# A nanobody against a zinc ribbon domain-containing protein

The nanobody covered a surface of helices and loops on a zinc ribbon domain-containing protein from the Bacteroidota/Chlorobiota group, where hydrophobic side chains lay beside polar groups and exposed backbone. All structures here were computed, and each verdict on binding was a prediction from a modelled interface, not a measurement.

Target: MEDFKLIALKCPSCDSGLVVEVNDNVVYCSSCGNGYEIIDDNLVPIEINFAKPIVQGQGELIYKPFWLMNTYVNIISRNSSGGWISNLFGSPNKTEGNVLFYVPAFWMTIDSVKNLGGTFTLRNPVASPQKYNVKMTGFNFTKVDAKKIAEFIFLSIEAEKSDTLKDIKYDMKVQSMQILGVPFYKQPNGKLRDAVLGIEII

Starting nanobody: EVQLVESGGGQVETGGSLRLSCQASGSIFDIYSMAWFRQRPGKEREFVATIYRIDGGTTYGSSVKGRFTISRDNAKSTVYLQMNSLKPEDTAVYYCYARTVSGESWGQGTQVTVSS

Predicted complex (target, then binder):
Amino acid sequence: MEDFKLIALKCPSCDSGLVVEVNDNVVYCSSCGNGYEIIDDNLVPIEINFAKPIVQGQGELIYKPFWLMNTYVNIISRNSSGGWISNLFGSPNKTEGNVLFYVPAFWMTIDSVKNLGGTFTLRNPVASPQKYNVKMTGFNFTKVDAKKIAEFIFLSIEAEKSDTLKDIKYDMKVQSMQILGVPFYKQPNGKLRDAVLGIEII
Amino acid sequence: EVQLVESGGGQVETGGSLRLSCQASGSIFDIYSMAWFRQRPGKEREFVATIYRIDGGTTYGSSVKGRFTISRDNAKSTVYLQMNSLKPEDTAVYYCYARTVSGESWGQGTQVTVSS
Repeated sequence: MEDFKLIALKCPSCDSGLVVEVNDNVVYCSSCGNGYEIIDDNLVPIEINFAKPIVQGQGELIYKPFWLMNTYVNIISRNSSGGWISNLFGSPNKTEGNVLFYVPAFWMTIDSVKNLGGTFTLRNPVASPQKYNVKMTGFNFTKVDAKKIAEFIFLSIEAEKSDTLKDIKYDMKVQSMQILGVPFYKQPNGKLRDAVLGIEII
Repeated sequence: EVQLVESGGGQVETGGSLRLSCQASGSIFDIYSMAWFRQRPGKEREFVATIYRIDGGTTYGSSVKGRFTISRDNAKSTVYLQMNSLKPEDTAVYYCYARTVSGESWGQGTQVTVSS
């Protein structure tokens, strides 16, 4: 079971060859801009779009994947001094609504996930994602991984102004998932800085 | 759906200050962020500054960072751009921008002219 499985894959839409690493579960066709999940050696379409760089920075601009997860969140009960997540529902009195979670689909420290993913989720900064012929590699960060990280992000946002997470009762139902390529500067000091909000990560 | 009205533009000498205002119609809870863009003569529209509703965070263009400050008054549904240490290259039409639940909105623009 340790043999590499190299798959000669072609884009179902444009018939171009796909660049696929053995463990990838998402692949991106740079010829036509379509994205696919690899499920049991089948290519299943998934939406992939890209954010525009807004802030200037130093170094090469590269694209890193995020899962965008449109999730219906229902807060059943909590202490009266709960966090900021209800502000994402559009009205201060609402206890439920859709939240678009920005989940980094590449490895980083848990503190970096909180800072980068949490801030993007709170701000929802990408208005007009677009298809582009840019370079972005496939990745193996699964939908299951993304759902776990989205829950961590949710709890981190709620905990920002609250003493206790164990008093919150909630439900999260993922309604759709897509991929967002986010531009980063690969800085001379070796750290990445995103080109949308300017957040630095290690 | 959200309408944006800029004010506060005008003429000012180099090194001077000016404060732009942008008032938004409708519910502030429908707005994710408000921002300023500018278009200098013969140039494309460029990013100046953004403020985000939920956490009040701000982001600035590199050419204005340290000189311009974006702020808001939620009770008035208004965003401000305080422009200090103005230079002739800051001469532009300044546009208010809002990102909302229903899309993007732009103001009509206000002229800022910085004389030598």

Numbering runs sequentially along each chain, without an antibody scheme. The target's helices contributed Trp84, Asn87, Leu88, Leu122 and Arg123 to the site. Its loops contributed Ile54 to Gln56, Gly90 to Pro92, Asn124 to Ser128, and Leu197. Every mutation was made in the binder, on the running best, which at first was the starting nanobody.

## 1. Tyr52Val

Tyr52Val, in CDR2, sharply reduced predicted binding. The tyrosine had rested against target Arg123, Pro125 and Leu197, whereas the valine variant could not be placed reliably. A short, branched side chain probably could not span the surface that the ring had covered.

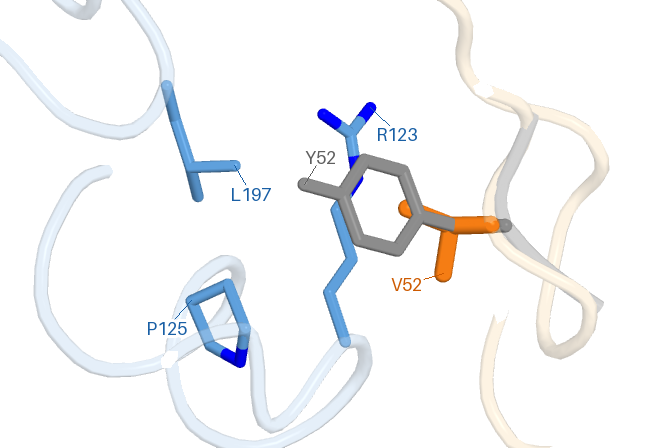
Tyr52Val laid onto the earlier pose, with the old side chain gray, the new one orange, and target Arg123, Pro125 and Leu197 blue. In every panel, a dashed line is a polar contact in that particular model; the description keeps to bonds found in a majority of the models.

## 2. Tyr97Phe

Predicted binding was essentially unchanged by Tyr97Phe in CDR3, and the mutation was not kept. Tyrosine had only grazed target Ala127, and phenylalanine made no lasting contact, although binder Arg99 gained contact with target Pro125. The hydroxyl apparently contributed little.

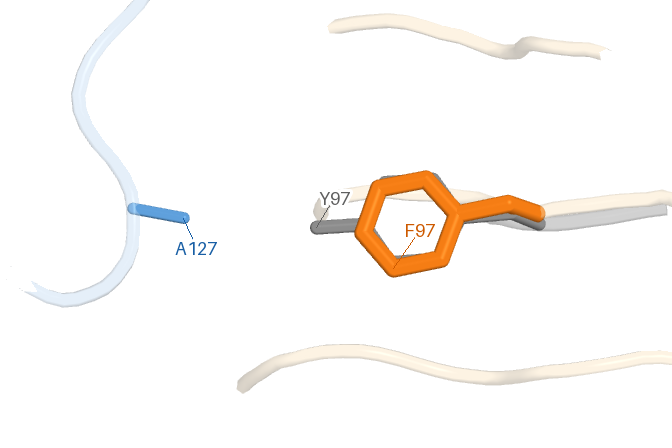
Tyr97Phe with target Ala127.

## 3. Gly57Trp

The CDR2 variant Gly57Trp was predicted to bind much worse. Tryptophan leaned on target Arg123, which glycine had scarcely reached. Binder Phe29 gained contact with target Ser91, while binder Thr59 lost target Val55. The added bulk, or the loss of glycine's backbone freedom, may have strained the loop.

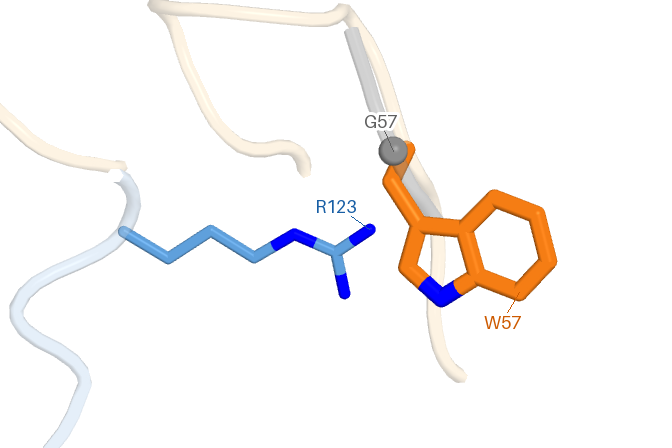
Gly57Trp with target Arg123.

## 4. Tyr32Ala

Tyr32Ala, in CDR1, was expected to hurt binding. The ring's light contact with target Arg123 and Asn124 disappeared. Binder Phe29, Thr59 and Glu104 also lost their packing against target Pro92, Val55 and Ala127, respectively, which suggested that the tyrosine helped to seat the wider interface.

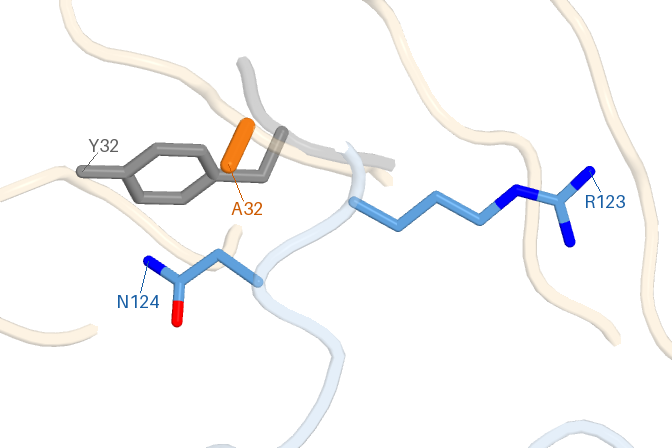
Tyr32Ala with target Arg123 and Asn124.

## 5. Asp55Glu

With Asp55Glu in CDR2, predicted binding was greatly reduced. Aspartate had lain against target Trp84 and Arg123 and formed a salt bridge with the arginine. Glutamate preserved the charge, yet gave no dependable binding arrangement. Its extra methylene probably carried the carboxylate out of position.

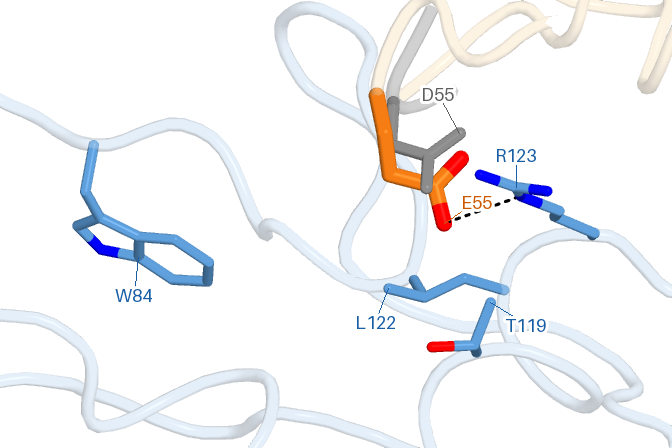
Asp55Glu with target Trp84, Thr119, Leu122 and Arg123.

## 6. Ile54Tyr

Ile54Tyr, in the binder's CDR2, reduced predicted binding. Isoleucine had nestled among target Trp84, Asn87, Leu88 and Leu122, of which tyrosine retained only Asn87 and Leu88. Binder Arg53 lost its hydrogen bond to the target Asn87 backbone, and binder Thr59 and Glu104 lost their packing against target Val55 and Ala127. The ring was probably too large for this spot.

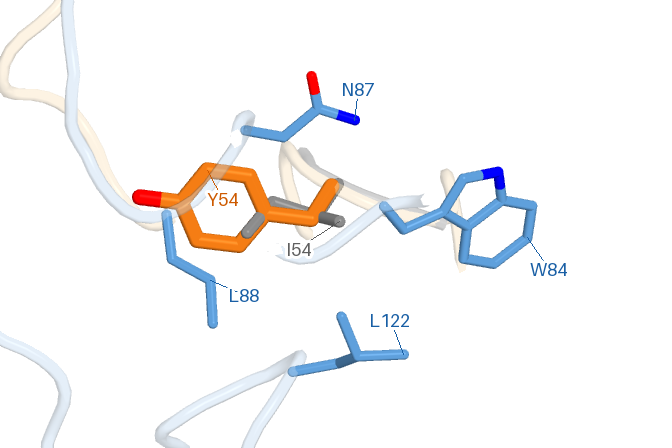
Ile54Tyr with target Trp84, Asn87, Leu88 and Leu122.

## 7. Ile54Val

Ile54Val improved predicted binding, and this variant became the running best. Of isoleucine's partners on the target (Trp84, Asn87, Leu88 and Leu122), valine kept only Asn87 in this model, and binder Thr59 lost target Val55. The contacts therefore did not explain the gain. Taken with the tyrosine result, it hinted that a smaller hydrophobic side chain fitted more easily against the helices.

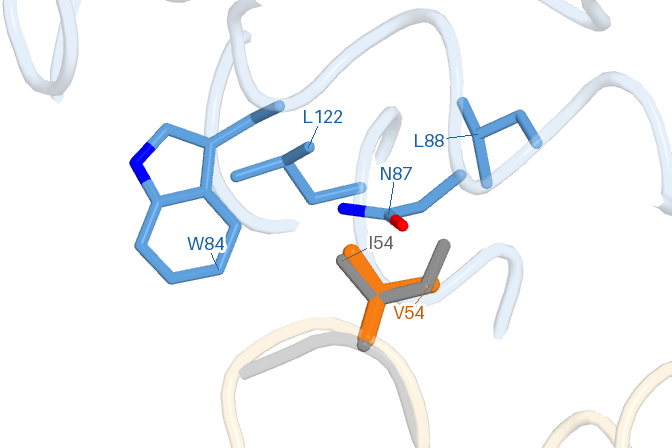
Ile54Val with target Trp84, Asn87, Leu88 and Leu122.

## 8. Asp55Ser

Added to the Val54 design, Asp55Ser was expected to hurt binding badly. The packing and salt bridge with target Arg123 vanished, and the nanobody adopted another pose, in which serine hydrogen-bonded to target Glu47. The charge pair had probably helped to fix the original orientation.

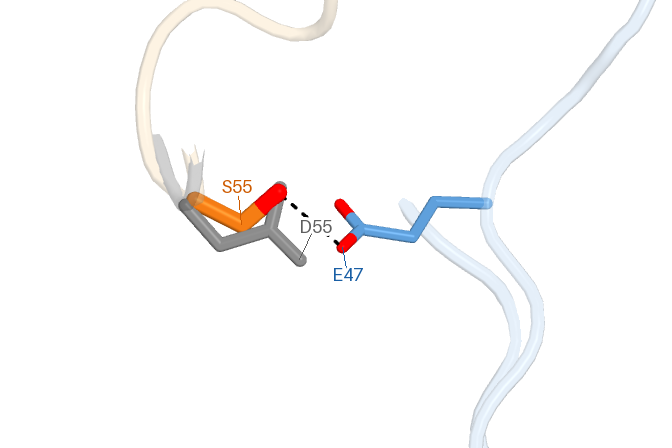
Asp55Ser with target Glu47, the old binder laid onto the new pose.

## 9. Phe29Ser

The CDR1 variant Phe29Ser was predicted to bind worse. Phenylalanine had covered target Gly90 and Pro92, while serine merely brushed Gly90. Binder Val54 gained target Leu122, but binder Glu104 lost target Ala127. Glycine and proline offer surfaces on which a ring can lie, and serine was probably too small and polar to use them.

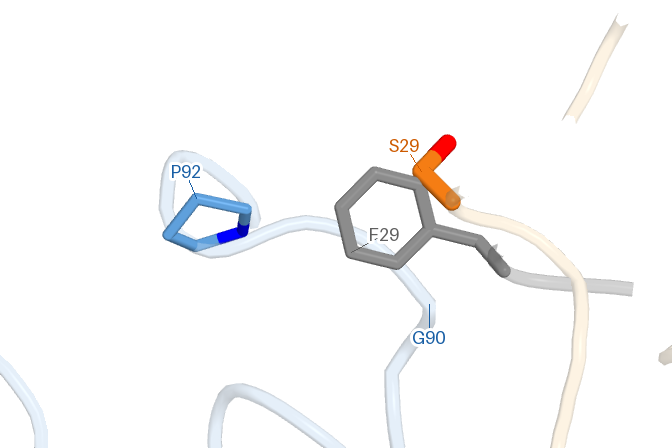
Phe29Ser with target Gly90 and Pro92.

## 10. Arg53Lys

Predicted binding fell steeply with Arg53Lys in CDR2. Arginine had hydrogen-bonded to the backbone of target Asn87, but lysine found no stable partner. Binder Phe29 and Glu104 lost target Gly90 and Ala127, respectively, although binder Val54 gained target Leu122. Positive charge alone seemed insufficient without arginine's reach and hydrogen-bonding geometry.

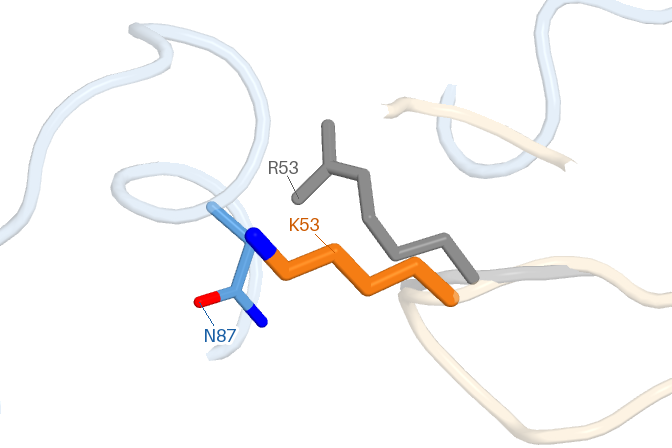
Arg53Lys with target Asn87.

## 11. Asp55Glu

Asp55Glu, this time alongside Val54, again greatly reduced predicted binding. Where aspartate had held target Arg123 through packing and a salt bridge, glutamate left the nanobody's placement uncertain. A smaller neighbour apparently made the longer acid no easier to accommodate.

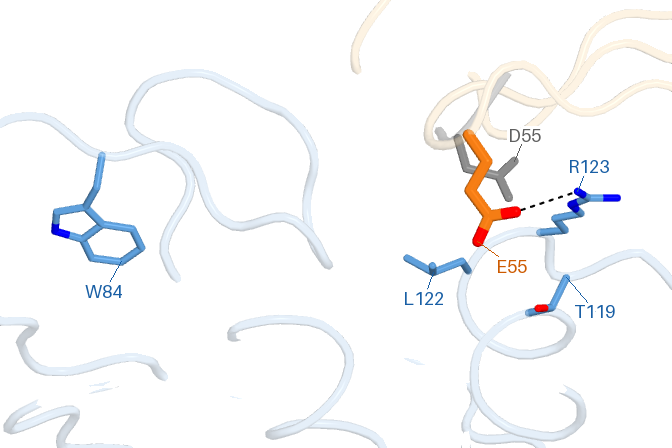
Asp55Glu with target Trp84, Thr119, Leu122 and Arg123.

## 12. Glu104Asn

A nanobody carrying Glu104Asn in CDR3 was predicted to bind far worse. Glutamate had rested on target Ala127, and the shorter, neutral asparagine made no persistent contact. Reach or charge may have mattered, though the lost packing alone hardly explained so large an effect.

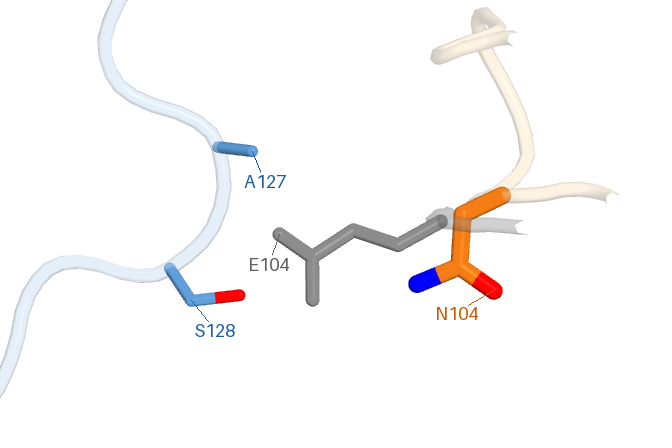
Glu104Asn with target Ala127 and Ser128.

## 13. Asp55Pro

Asp55Pro was expected to hurt binding severely. It removed the carboxylate that had paired with target Arg123, and no convincing pose emerged. Proline also restricts the backbone, but the serine and glutamate results suggested that losing a precisely placed acid was damaging enough.

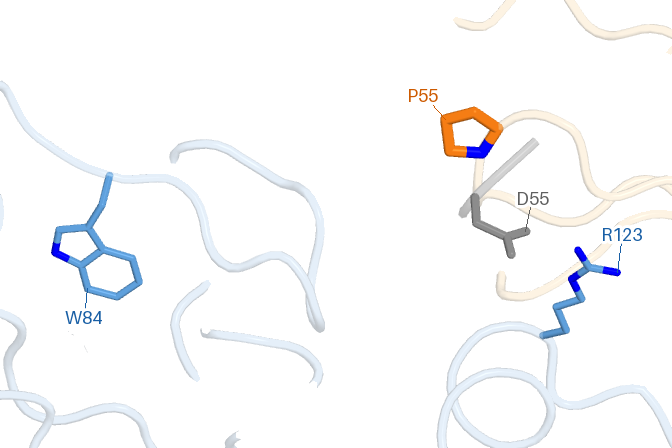
Asp55Pro with target Trp84 and Arg123.

## 14. Arg99His

The CDR3 variant Arg99His was predicted to bind better, and the mutation joined Ile54Val in the running best. Like arginine, histidine lay against target Asn124 and Ala127 and hydrogen-bonded to the Asn124 backbone. It gave up arginine's hydrogen bonds to the target's Val126 backbone and Asn124 side chain, so the contacts did not account for the improvement. A compact ring may have fitted this loop at less cost in flexibility.

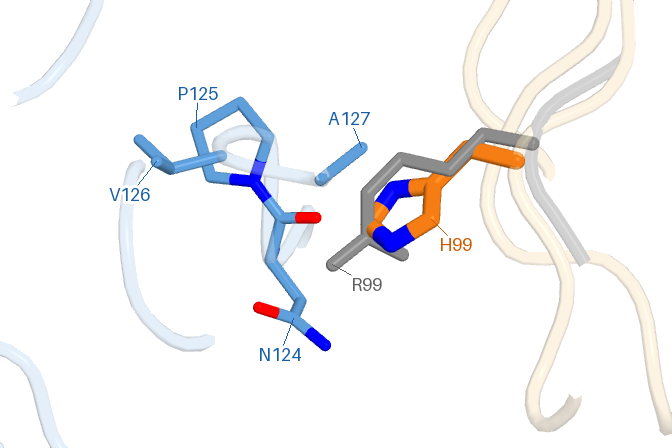
Arg99His with target Asn124, Pro125, Val126 and Ala127.

## 15. Thr58Pro

Against the new running best, Thr58Pro in CDR2 strongly reduced predicted binding. Threonine had only skimmed target Arg123, and proline made no regular contact. Binder Asp55 and Thr59 lost their packing against target Arg123 and Leu197, respectively. Proline probably distorted the backbone that positioned these neighbours.

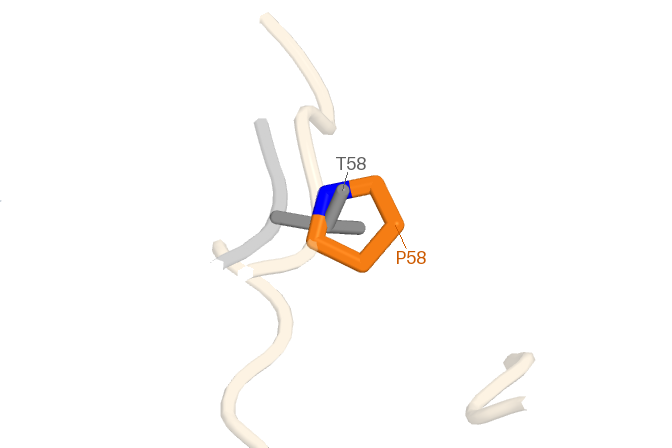
Thr58Pro, with no target residue near enough to be drawn.

## 16. Arg53Val

Arg53Val was expected to hurt binding. Valine could not replace arginine's hydrogen bond to the target Asn87 backbone and had no consistent partner. Binder Val54 shifted from target Asn87 and Leu88 to Arg123, and binder Thr59 lost target Leu197. As with lysine, the missing bond was a plausible cause, though the contacts did not show why valine cost less.

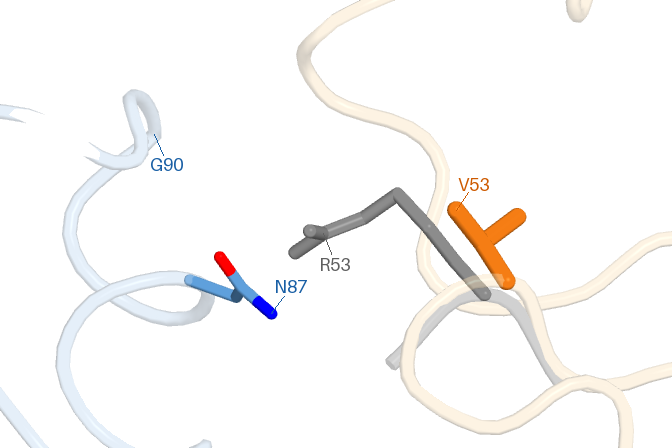
Arg53Val with target Asn87 and Gly90.

## 17. Asp55Asn

Predicted binding was heavily reduced by Asp55Asn. Asparagine is close to aspartate in size and shape but cannot form its salt bridge with target Arg123, and the variant had no well-defined pose. This pointed to a need for the charge, just as glutamate had pointed to a need for the short side chain.

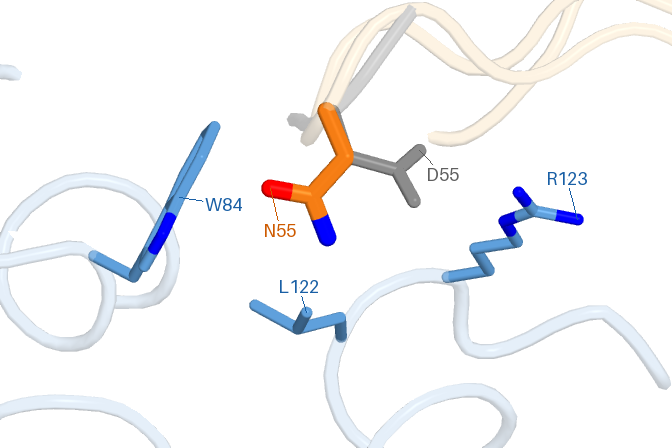
Asp55Asn laid onto the earlier pose, with target Trp84, Leu122 and Arg123.

## 18. Phe29Trp

Phe29Trp left predicted binding about the same and was not carried forward. Tryptophan lay across target Gly90, Ser91 and Pro92, as phenylalanine did in the running best. Either aromatic side chain seemed able to cover this loop, with no evident benefit from the larger one.

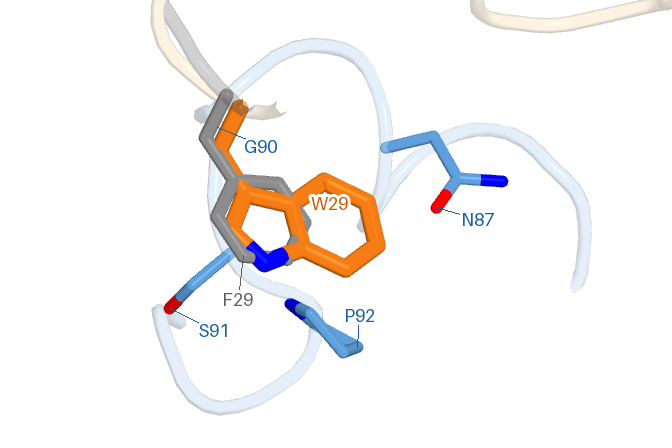
Phe29Trp with target Asn87, Gly90, Ser91 and Pro92.

## The overall best

The best design carried Ile54Val + Arg99His, each of which had improved predicted binding when introduced. It was predicted to bind far better than the starting nanobody, and its interface was modelled with confidence.

Final nanobody: EVQLVESGGGQVETGGSLRLSCQASGSIFDIYSMAWFRQRPGKEREFVATIYRVDGGTTYGSSVKGRFTISRDNAKSTVYLQMNSLKPEDTAVYYCYAHTVSGESWGQGTQVTVSS

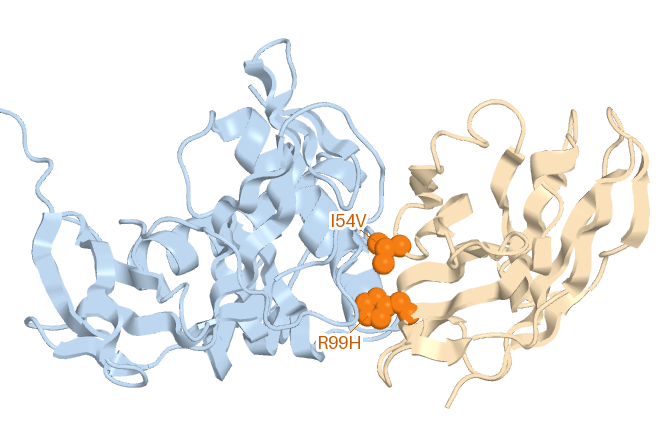
The whole final complex, with the target pale blue, the binder pale orange, and the Val54 and His99 side chains as orange spheres.

## What this target wants from a binder

The predictions favored an interface centred on CDR2. Binder position 55 needed aspartate, apparently for both its charge and its length, opposite target Arg123. Binder Tyr52 supplied a broad ring over target Arg123, Pro125 and Leu197, and binder Arg53 reached the backbone of target Asn87. At binder position 54, a small hydrophobic valine was preferred, and in the final model it met target Trp84, Asn87 and Leu88.

Around that core, the models favored an aromatic residue at binder position 29 over target Gly90 to Pro92, and binder Tyr32 beside target Asn124. In CDR3, they preferred histidine at 99 against target Asn124 and Ala127, and glutamate at 104, which touched target Ala127 and hydrogen-bonded to Ser128. The binder's framework residues Phe47 and Ser62 contacted target Ile54 and Gln56 but were never varied.

The predictions argued against bulky rings at binder positions 54 and 57, proline at 58, and small replacements for the aromatics at 29, 32 and 52. They also strongly disfavored seemingly mild swaps at the charged positions, including Arg53Lys, Asp55Glu, Asp55Asn and Glu104Asn.